Minibinder variants against a Nosocomiicoccus DUF1934 domain-containing protein

The target is a DUF1934 domain-containing protein from Nosocomiicoccus.

Target sequence: MYRLKQTIKQKSGRENFSQTVKVEKILKGNRTFLKYDEMLNGETVPVILSIEDDVVRIMRSGPVTMKFQFVKGKLTDTVYETVAGRHRFKVYTTEVKTAEDEVFISYKLFENDEILGHYKYHLKKEA

Starting binder sequence: LSGNPNAIVFPFPGLKVIAVLNKDGRIEYELLRPDGSIFAEGTVPPSEAADEIADKLDKRVQSPDQRVALRLIRRGLKREIREREEEQRRQ

In silico complex, binder last:
Amino acid sequence: MYRLKQTIKQKSGRENFSQTVKVEKILKGNRTFLKYDEMLNGETVPVILSIEDDVVRIMRSGPVTMKFQFVKGKLTDTVYETVAGRHRFKVYTTEVKTAEDEVFISYKLFENDEILGHYKYHLKKEA
Amino acid sequence: LSGNPNAIVFPFPGLKVIAVLNKDGRIEYELLRPDGSIFAEGTVPPSEAADEIADKLDKRVQSPDQRVALRLIRRGLKREIREREEEQRRQ
Repeated sequence: MYRLKQTIKQKSGRENFSQTVKVEKILKGNRTFLKYDEMLNGETVPVILSIEDDVVRIMRSGPVTMKFQFVKGKLTDTVYETVAGRHRFKVYTTEVKTAEDEVFISYKLFENDEILGHYKYHLKKEA
Repeated sequence: LSGNPNAIVFPFPGLKVIAVLNKDGRIEYELLRPDGSIFAEGTVPPSEAADEIADKLDKRVQSPDQRVALRLIRRGLKREIREREEEQRRQ
């Protein structure tokens, strides 16, 4: 079991989210895949996280689809897709740390040059 | 509300947002759970609807992605309601 902790820091305040997830780890060549389900309001949301070199990608599936690419010190595009349309955001990644049983990502999210907040993602295996 | 062809529909993880501009010029809305049960509902003036719906969804935010979804739903509701009001005035 892994502990998933996520943080949003905005001018209005700080929010913390935590849940335990069951992670399936898959190795394909130089890529590592971590597959798990988030539970949100009683709904299962499938997540695929991939690691290749220093790049982490996260895809959340469901009625709302988001694909993130995290590269330290880089600005990347993220598309938030719903039945109502596509919405573009930018992600600036300040930190990426990957270890055998741990992934940590710190990033800023932007829409049209407006900062939406400072975010942290932490997935770590529990003892 | 789900049967109305002019309904405004937005997904939110674990909930479904449905809103309709009725003949009296008010917004009727439902927030539905996956099993179809009603989490919240109401009838409000169009100018208040997006914020009221968003405030109720705010209580159900459990991830950063849902916070982004909520921002988009609030904006989308304002746009879609305005469009329905314009259509109703032309009729």

All structures and outcomes here are computational predictions of the binding interface, not measurements.

(1) Q66E is predicted to improve binding over the starting design. The glutamine, in the binder's second helix, rests against target L40, which the glutamate only grazes. Binder S63 exchanges its own L40 contact for a hydrogen bond to target R60, and binder P13 gains contact with target P63, so the benefit may be indirect. This design becomes the current lead.

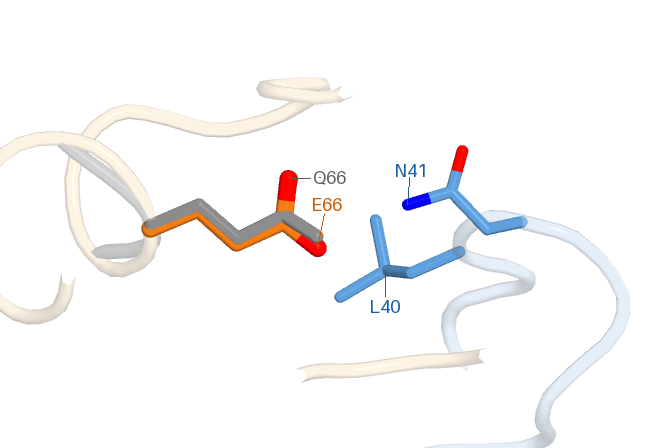
Q66E near target L40 and N41, with the old side chain in gray, the new one in orange and target residues in blue. These views use one predicted model apiece and draw its polar contacts as dashes; the description keeps to bonds found in a majority of the models.

(2) R60L/V61F underperforms the current lead by a wide margin in silico. Binder R60, in the first helix, hydrogen-bonds to target N41, and the adjacent loop residue V61 lies against target F17. The variant cannot be placed reliably on the target. Lost polar bonding or crowding by the larger ring could be responsible.

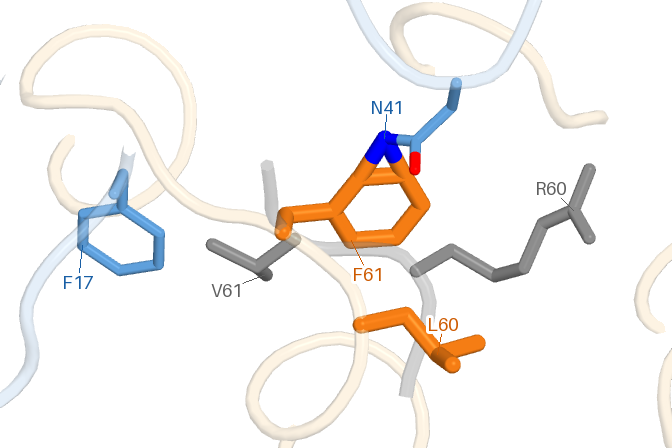
R60L/V61F beside target F17 and N41.

(3) With P11R/R60K, the modelled interface improves. In the binder's first strand, P11 contacts target P63 and V83, whereas arginine keeps P63 and forms a salt bridge with target E43. Binder K60 retains the packing and backbone hydrogen bond to target N41 but loses arginine's additional hydrogen bond. Binder L72 gains target T82, and binder D65 approaches the like-charged target E38. The new salt bridge is a plausible benefit, though neither mutation is tested alone. Both join Q66E in the current lead.

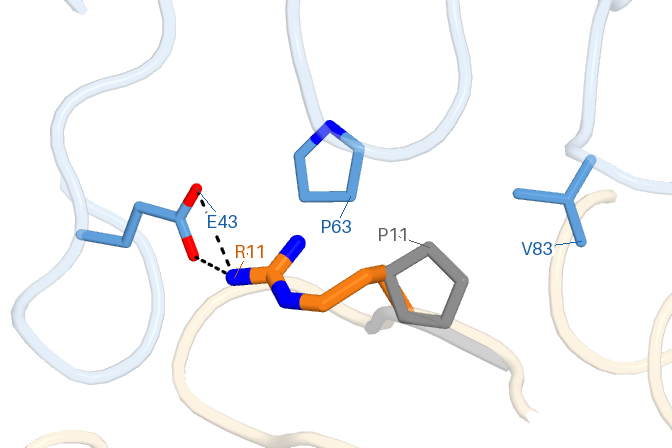
P11R with target E43, P63 and V83.

(4) Q62D/R67I/L72F is predicted to impair binding. In the binder's interhelical loop, the shorter D62 keeps glutamine's hydrogen bond to the backbone of target N41 but loses the one to its side chain. In the second helix, I67 gives up a salt bridge with target E15 while keeping I8 and adding F17. Binder F72 keeps target H87 and F89 but trades Y80 and T82 for E111. Any of these losses could contribute.

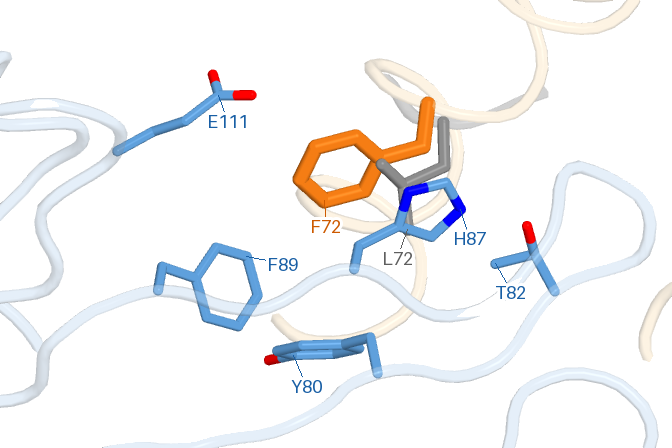
L72F among target Y80, T82, H87, F89 and E111.

(5) The modelled interface deteriorates sharply with P13R/K60L. Binder loop residue P13 contacts target L40, N41 and P63; arginine leaves P63 and forms a salt bridge with target E43. Binder R11 meanwhile loses its own E43 bridge, suggesting that the arginines compete for one carboxylate. Binder L60 lacks lysine's backbone hydrogen bond to target N41 and scarcely reaches that residue.

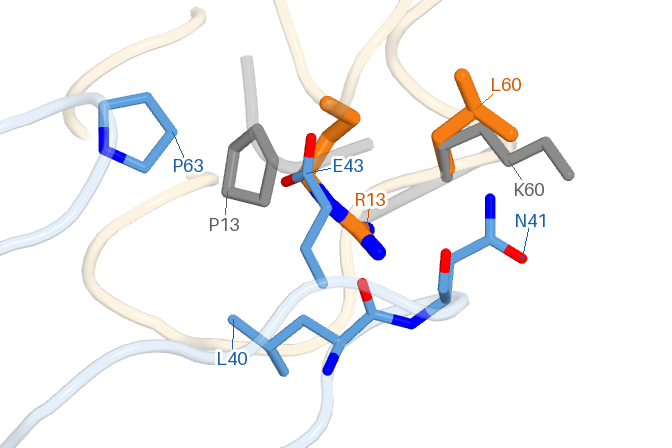
P13R/K60L near target L40, N41, E43 and P63.

(6) S63L is predicted to be very harmful. In the current lead, this serine sits just before the binder's second helix and hydrogen-bonds to target R60. The variant has no dependable binding geometry. A leucine side chain cannot make that bond and may be too bulky for the site.

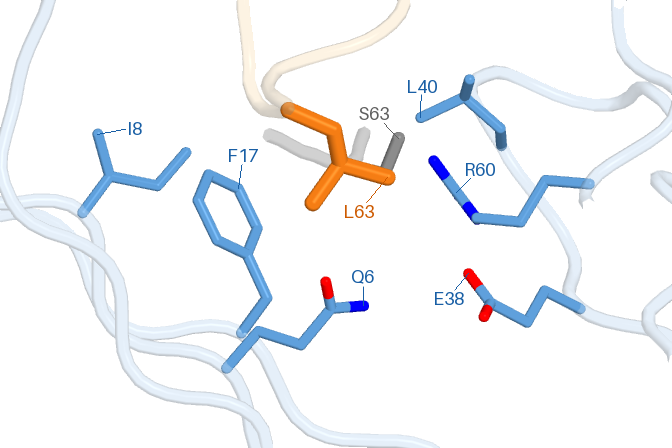
S63L with target Q6, I8, F17, E38, L40 and R60.

(7) Q62F is predicted to diminish binding greatly. Binder Q62 lies against target L40 and N41 and hydrogen-bonds to both the backbone and side chain of N41. With phenylalanine, the binder's placement is uncertain, suggesting that the glutamine amide provides an anchor that an aromatic ring cannot replace.

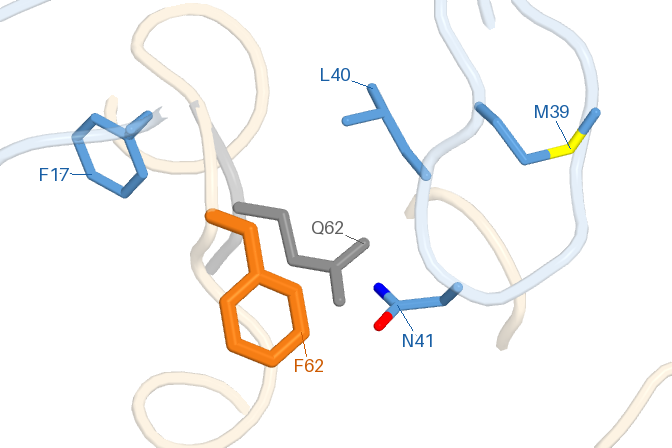
Q62F laid onto the earlier design's pose, beside target F17, M39, L40 and N41.

(8) S63N underperforms in silico. The asparagine hydrogen-bonds to target E38 instead of target R60, and binder E66 loses the salt bridge it makes with target R60 in the current lead. Together with S63L, this suggests that the position suits a small polar side chain directed at that arginine.

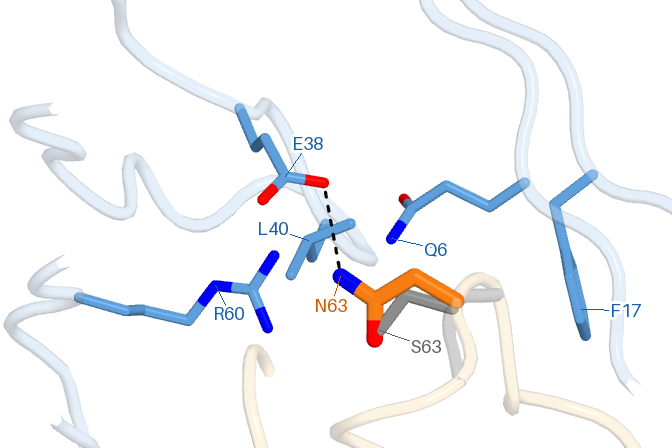
S63N among target Q6, F17, E38, L40 and R60.

(9) E66D/V68N/R71K, all in the binder's second helix, is predicted to be harmful. D66 preserves the salt bridge with target R60. N68 hydrogen-bonds to target Y80 and Y119 but loses valine's contact with F89, while K71 keeps target L116 and loses arginine's salt bridges with E111 and E114. Placing an amide among aromatic rings and losing the charge pairs are both plausible costs.

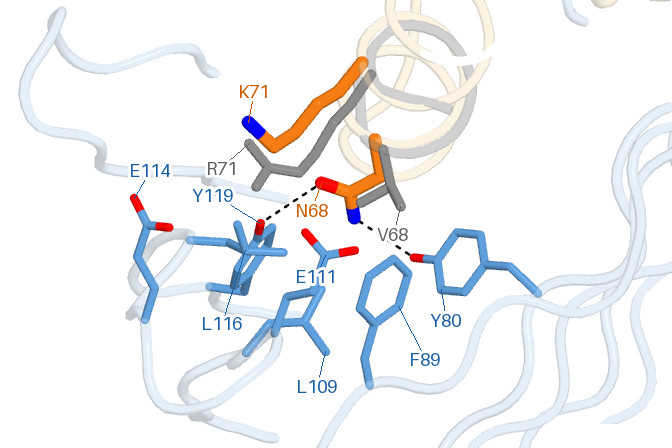
V68N/R71K with target Y80, F89, L109, E111, E114, L116 and Y119.

(10) K60R/R67P/R79K is predicted to impair binding severely. In the current lead, binder K60 engages target N41, binder R67 contacts target I8 and E15, and binder R79 only brushes target A84. No reliable complex emerges for the variant. Proline is the likeliest cause, since it removes a charge and can distort a helix, but its effect is not isolated.

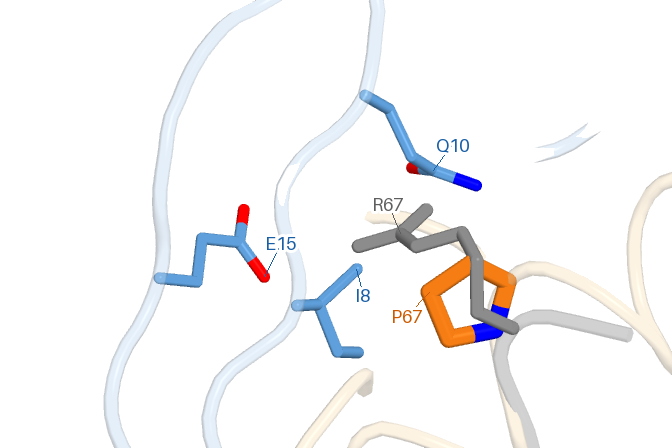
R67P near target I8, Q10 and E15.

(11) With P13A/L72I, the modelled interface deteriorates. Binder A13 keeps the backbone hydrogen bond to target N41 but lacks proline's packing against L40 and P63. The beta-branched binder I72 retains target H87 and F89 while losing Y80 and T82. New nonpolar contacts elsewhere, including binder I73 with target V83, apparently do not compensate.

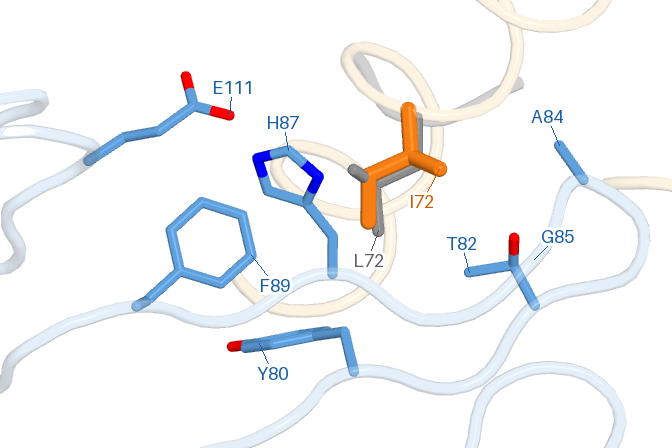
L72I among target Y80, T82, H87, F89 and their neighbours.

(12) V61A/R67A underperforms badly in silico. The mutations shorten the binder side chains that cover target F17 and I8 and remove the charge that pairs with target E15. The bound arrangement is too uncertain to interpret, but the result suggests that this part of the target's sheet needs more coverage than alanines provide.

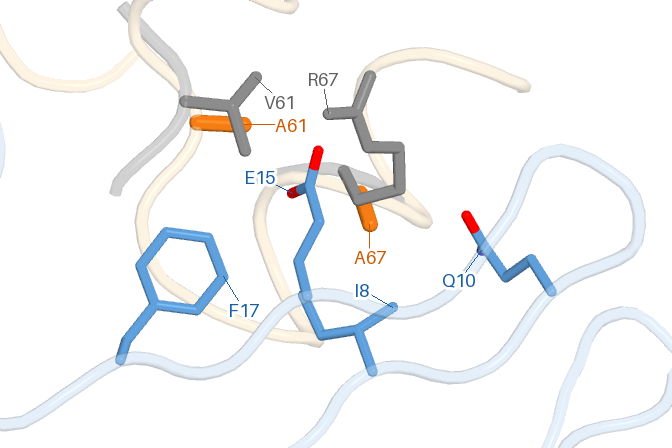
V61A/R67A beside target I8, Q10, E15 and F17.

(13) P13M/R75Y is predicted to diminish binding. Binder M13 loses proline's contacts with target L40 and P63 and only skims N41, while nearby binder R11 and G14 lose their bonds to target E43. In the binder's second helix, the neutral Y75 hardly meets target E111, with which arginine forms a salt bridge. Either site could account for the decline.

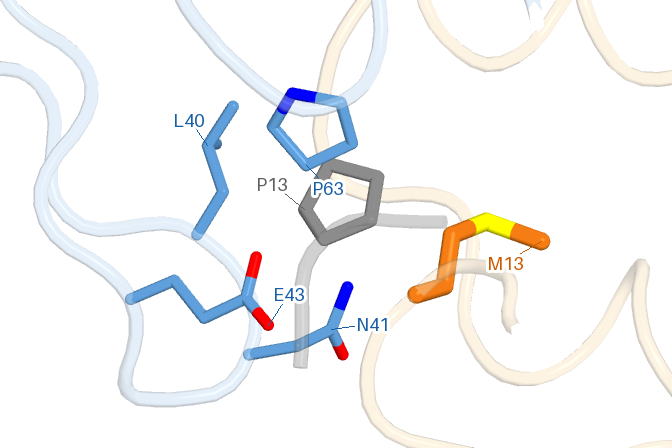
P13M with target L40, N41, E43 and P63.

(14) Q62L makes the modelled interface deteriorate markedly. Glutamine's hydrogen bonds to target N41 disappear and the binder shifts, leaving the backbone of L62 bonded to target Q10 and Y119. Binder P13 and K60 also lose their backbone bonds to N41. As with Q62F, a nonpolar side chain seems unable to hold this loop in position.

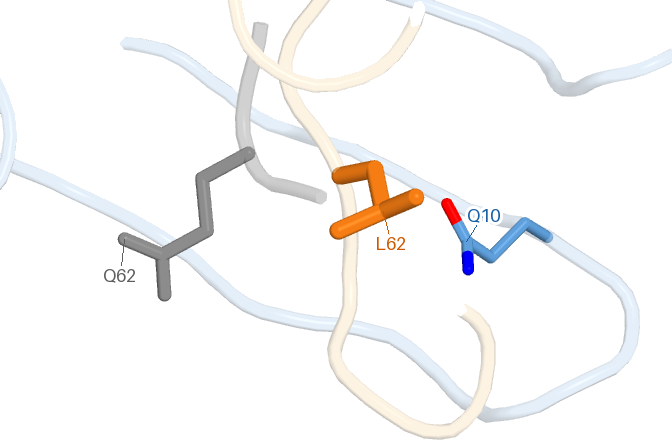
Q62L near target Q10, with the old binder laid onto the new pose.

(15) R67L is predicted to be harmful. Leucine preserves the contact with target I8 but cannot form the salt bridge with target E15, and no other contacts change. This points to a contribution from the charge pair, consistent with the poorer designs carrying isoleucine, proline or alanine here.

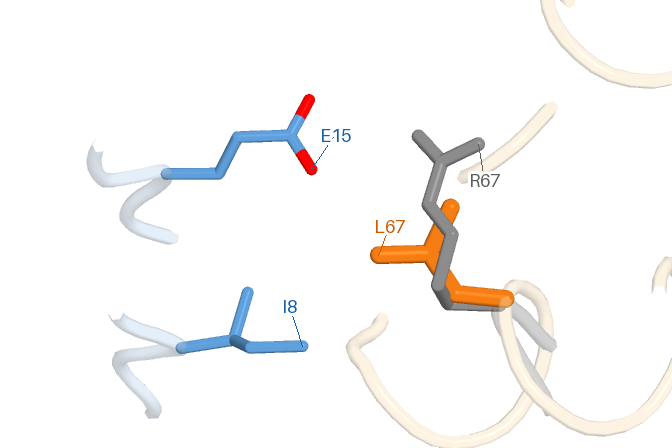
R67L beside target I8 and E15.

(16) D65E/R67E/V68S is predicted to impair binding substantially. In the current lead, binder D65 forms a salt bridge with target R60, hydrogen-bonds to Y80 and touches M66, while binder V68 lies against target Y80 and F89. The variant yields no trustworthy placement. Binder E67 may repel target E15, serine offers little nonpolar surface, and the longer E65 may fit poorly, but these effects cannot be separated.

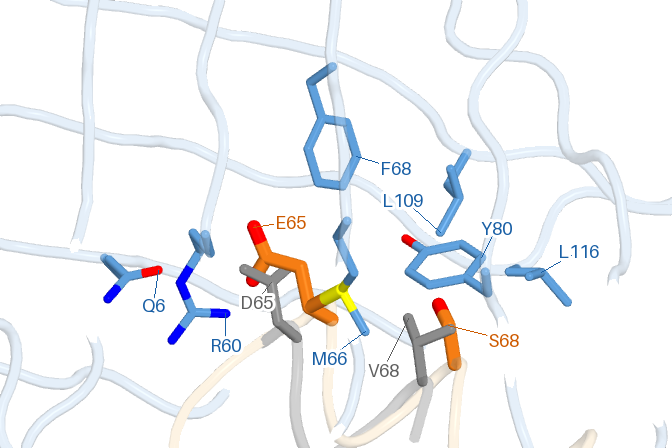
D65E/V68S among target R60, M66, F68, Y80, L109 and their neighbours.

(17) F12I/P34L/L72M outperforms the current lead in silico. Binder F12, in the first strand, has only glancing contacts, whereas isoleucine settles against target V64. Binder loop residue P34 has no consistent partner, but leucine reaches target E43. Binder M72 keeps target Y80, T82, H87 and F89 and adds R86, perhaps because its flexible, unbranched chain follows this surface well. Binder P13 gains target V45 but loses its backbone bond to N41, which binder L15 now contacts. No single mutation can be credited, and all three enter the current lead.

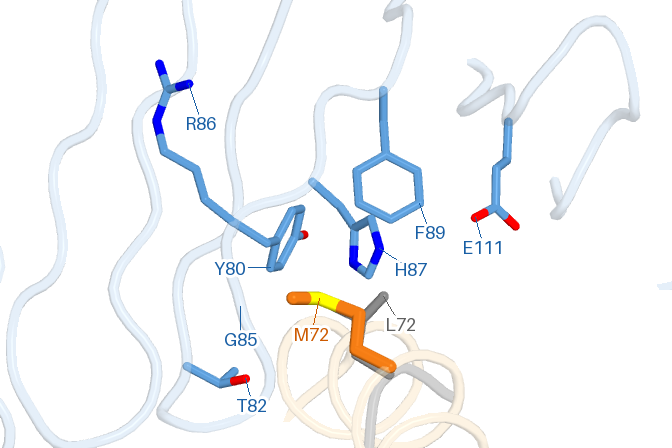
L72M with target Y80, T82, G85, R86, H87, F89 and E111.

(18) P13A is predicted to diminish binding sharply. In the current lead, the proline ring nestles against target L40, V45, P63 and V64, whereas alanine makes only a backbone hydrogen bond to target N41. Binder F10, R11 and I12 also lose contact with target A84, P63 and V64, respectively. Proline therefore appears both to fill a nonpolar patch and to position the preceding strand.

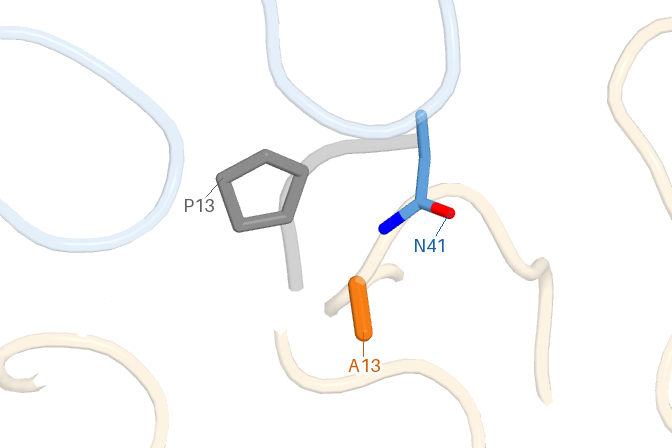
P13A near target N41, with the old binder laid onto the new pose.

The best design overall is design 17, which carries P11R/F12I/P34L/R60K/Q66E/L72M. It far outperforms the starting design in silico, and its interface is predicted with confidence.

Final binder sequence: LSGNPNAIVFRIPGLKVIAVLNKDGRIEYELLRLDGSIFAEGTVPPSEAADEIADKLDKKVQSPDERVALRMIRRGLKREIREREEEQRRQ

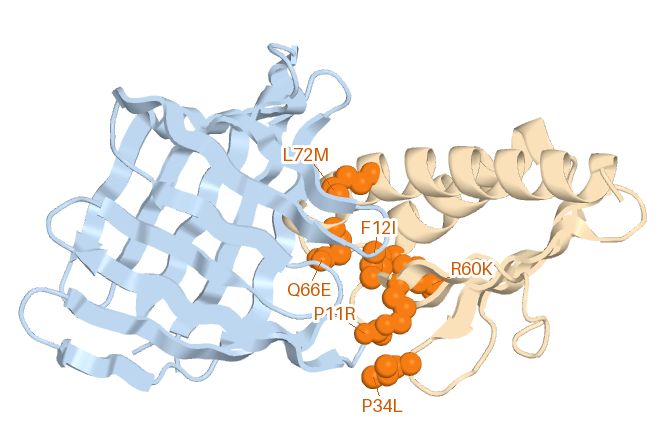
The whole final complex, with the target in pale blue, the binder in pale orange and side chains that differ from the start as orange spheres.

The predictions favor a binder that combines polar anchors with close nonpolar packing. Single mutations give the clearest support for binder P13 against the target patch around L40 and P63, binder Q62 bonded to target N41, and a small polar binder S63 facing target R60. They also favor an acidic residue at binder position 66, near that same arginine, and a basic one at 67, opposite target E15.

Evidence from combined mutations is less direct. It favors nonpolar binder residues at 61, against target F17, and at 68 and 72, against target Y80 and F89, with methionine at 72 in the best design. That design also sets binder I12 against target V64 and binder L34 against target E43. Its charges complement the target's: binder R11 pairs with target E43, binder D65 with target R60, and binder R71 and R75 with the acidic target patch at E111 and E114.

The predictions disfavor replacing binder P13, placing nonpolar side chains at 62, enlarging 63, or removing the positive charge at 67. Designs with leucine at binder position 60 or a polar residue at 68 also fare poorly, although those changes appear only alongside others.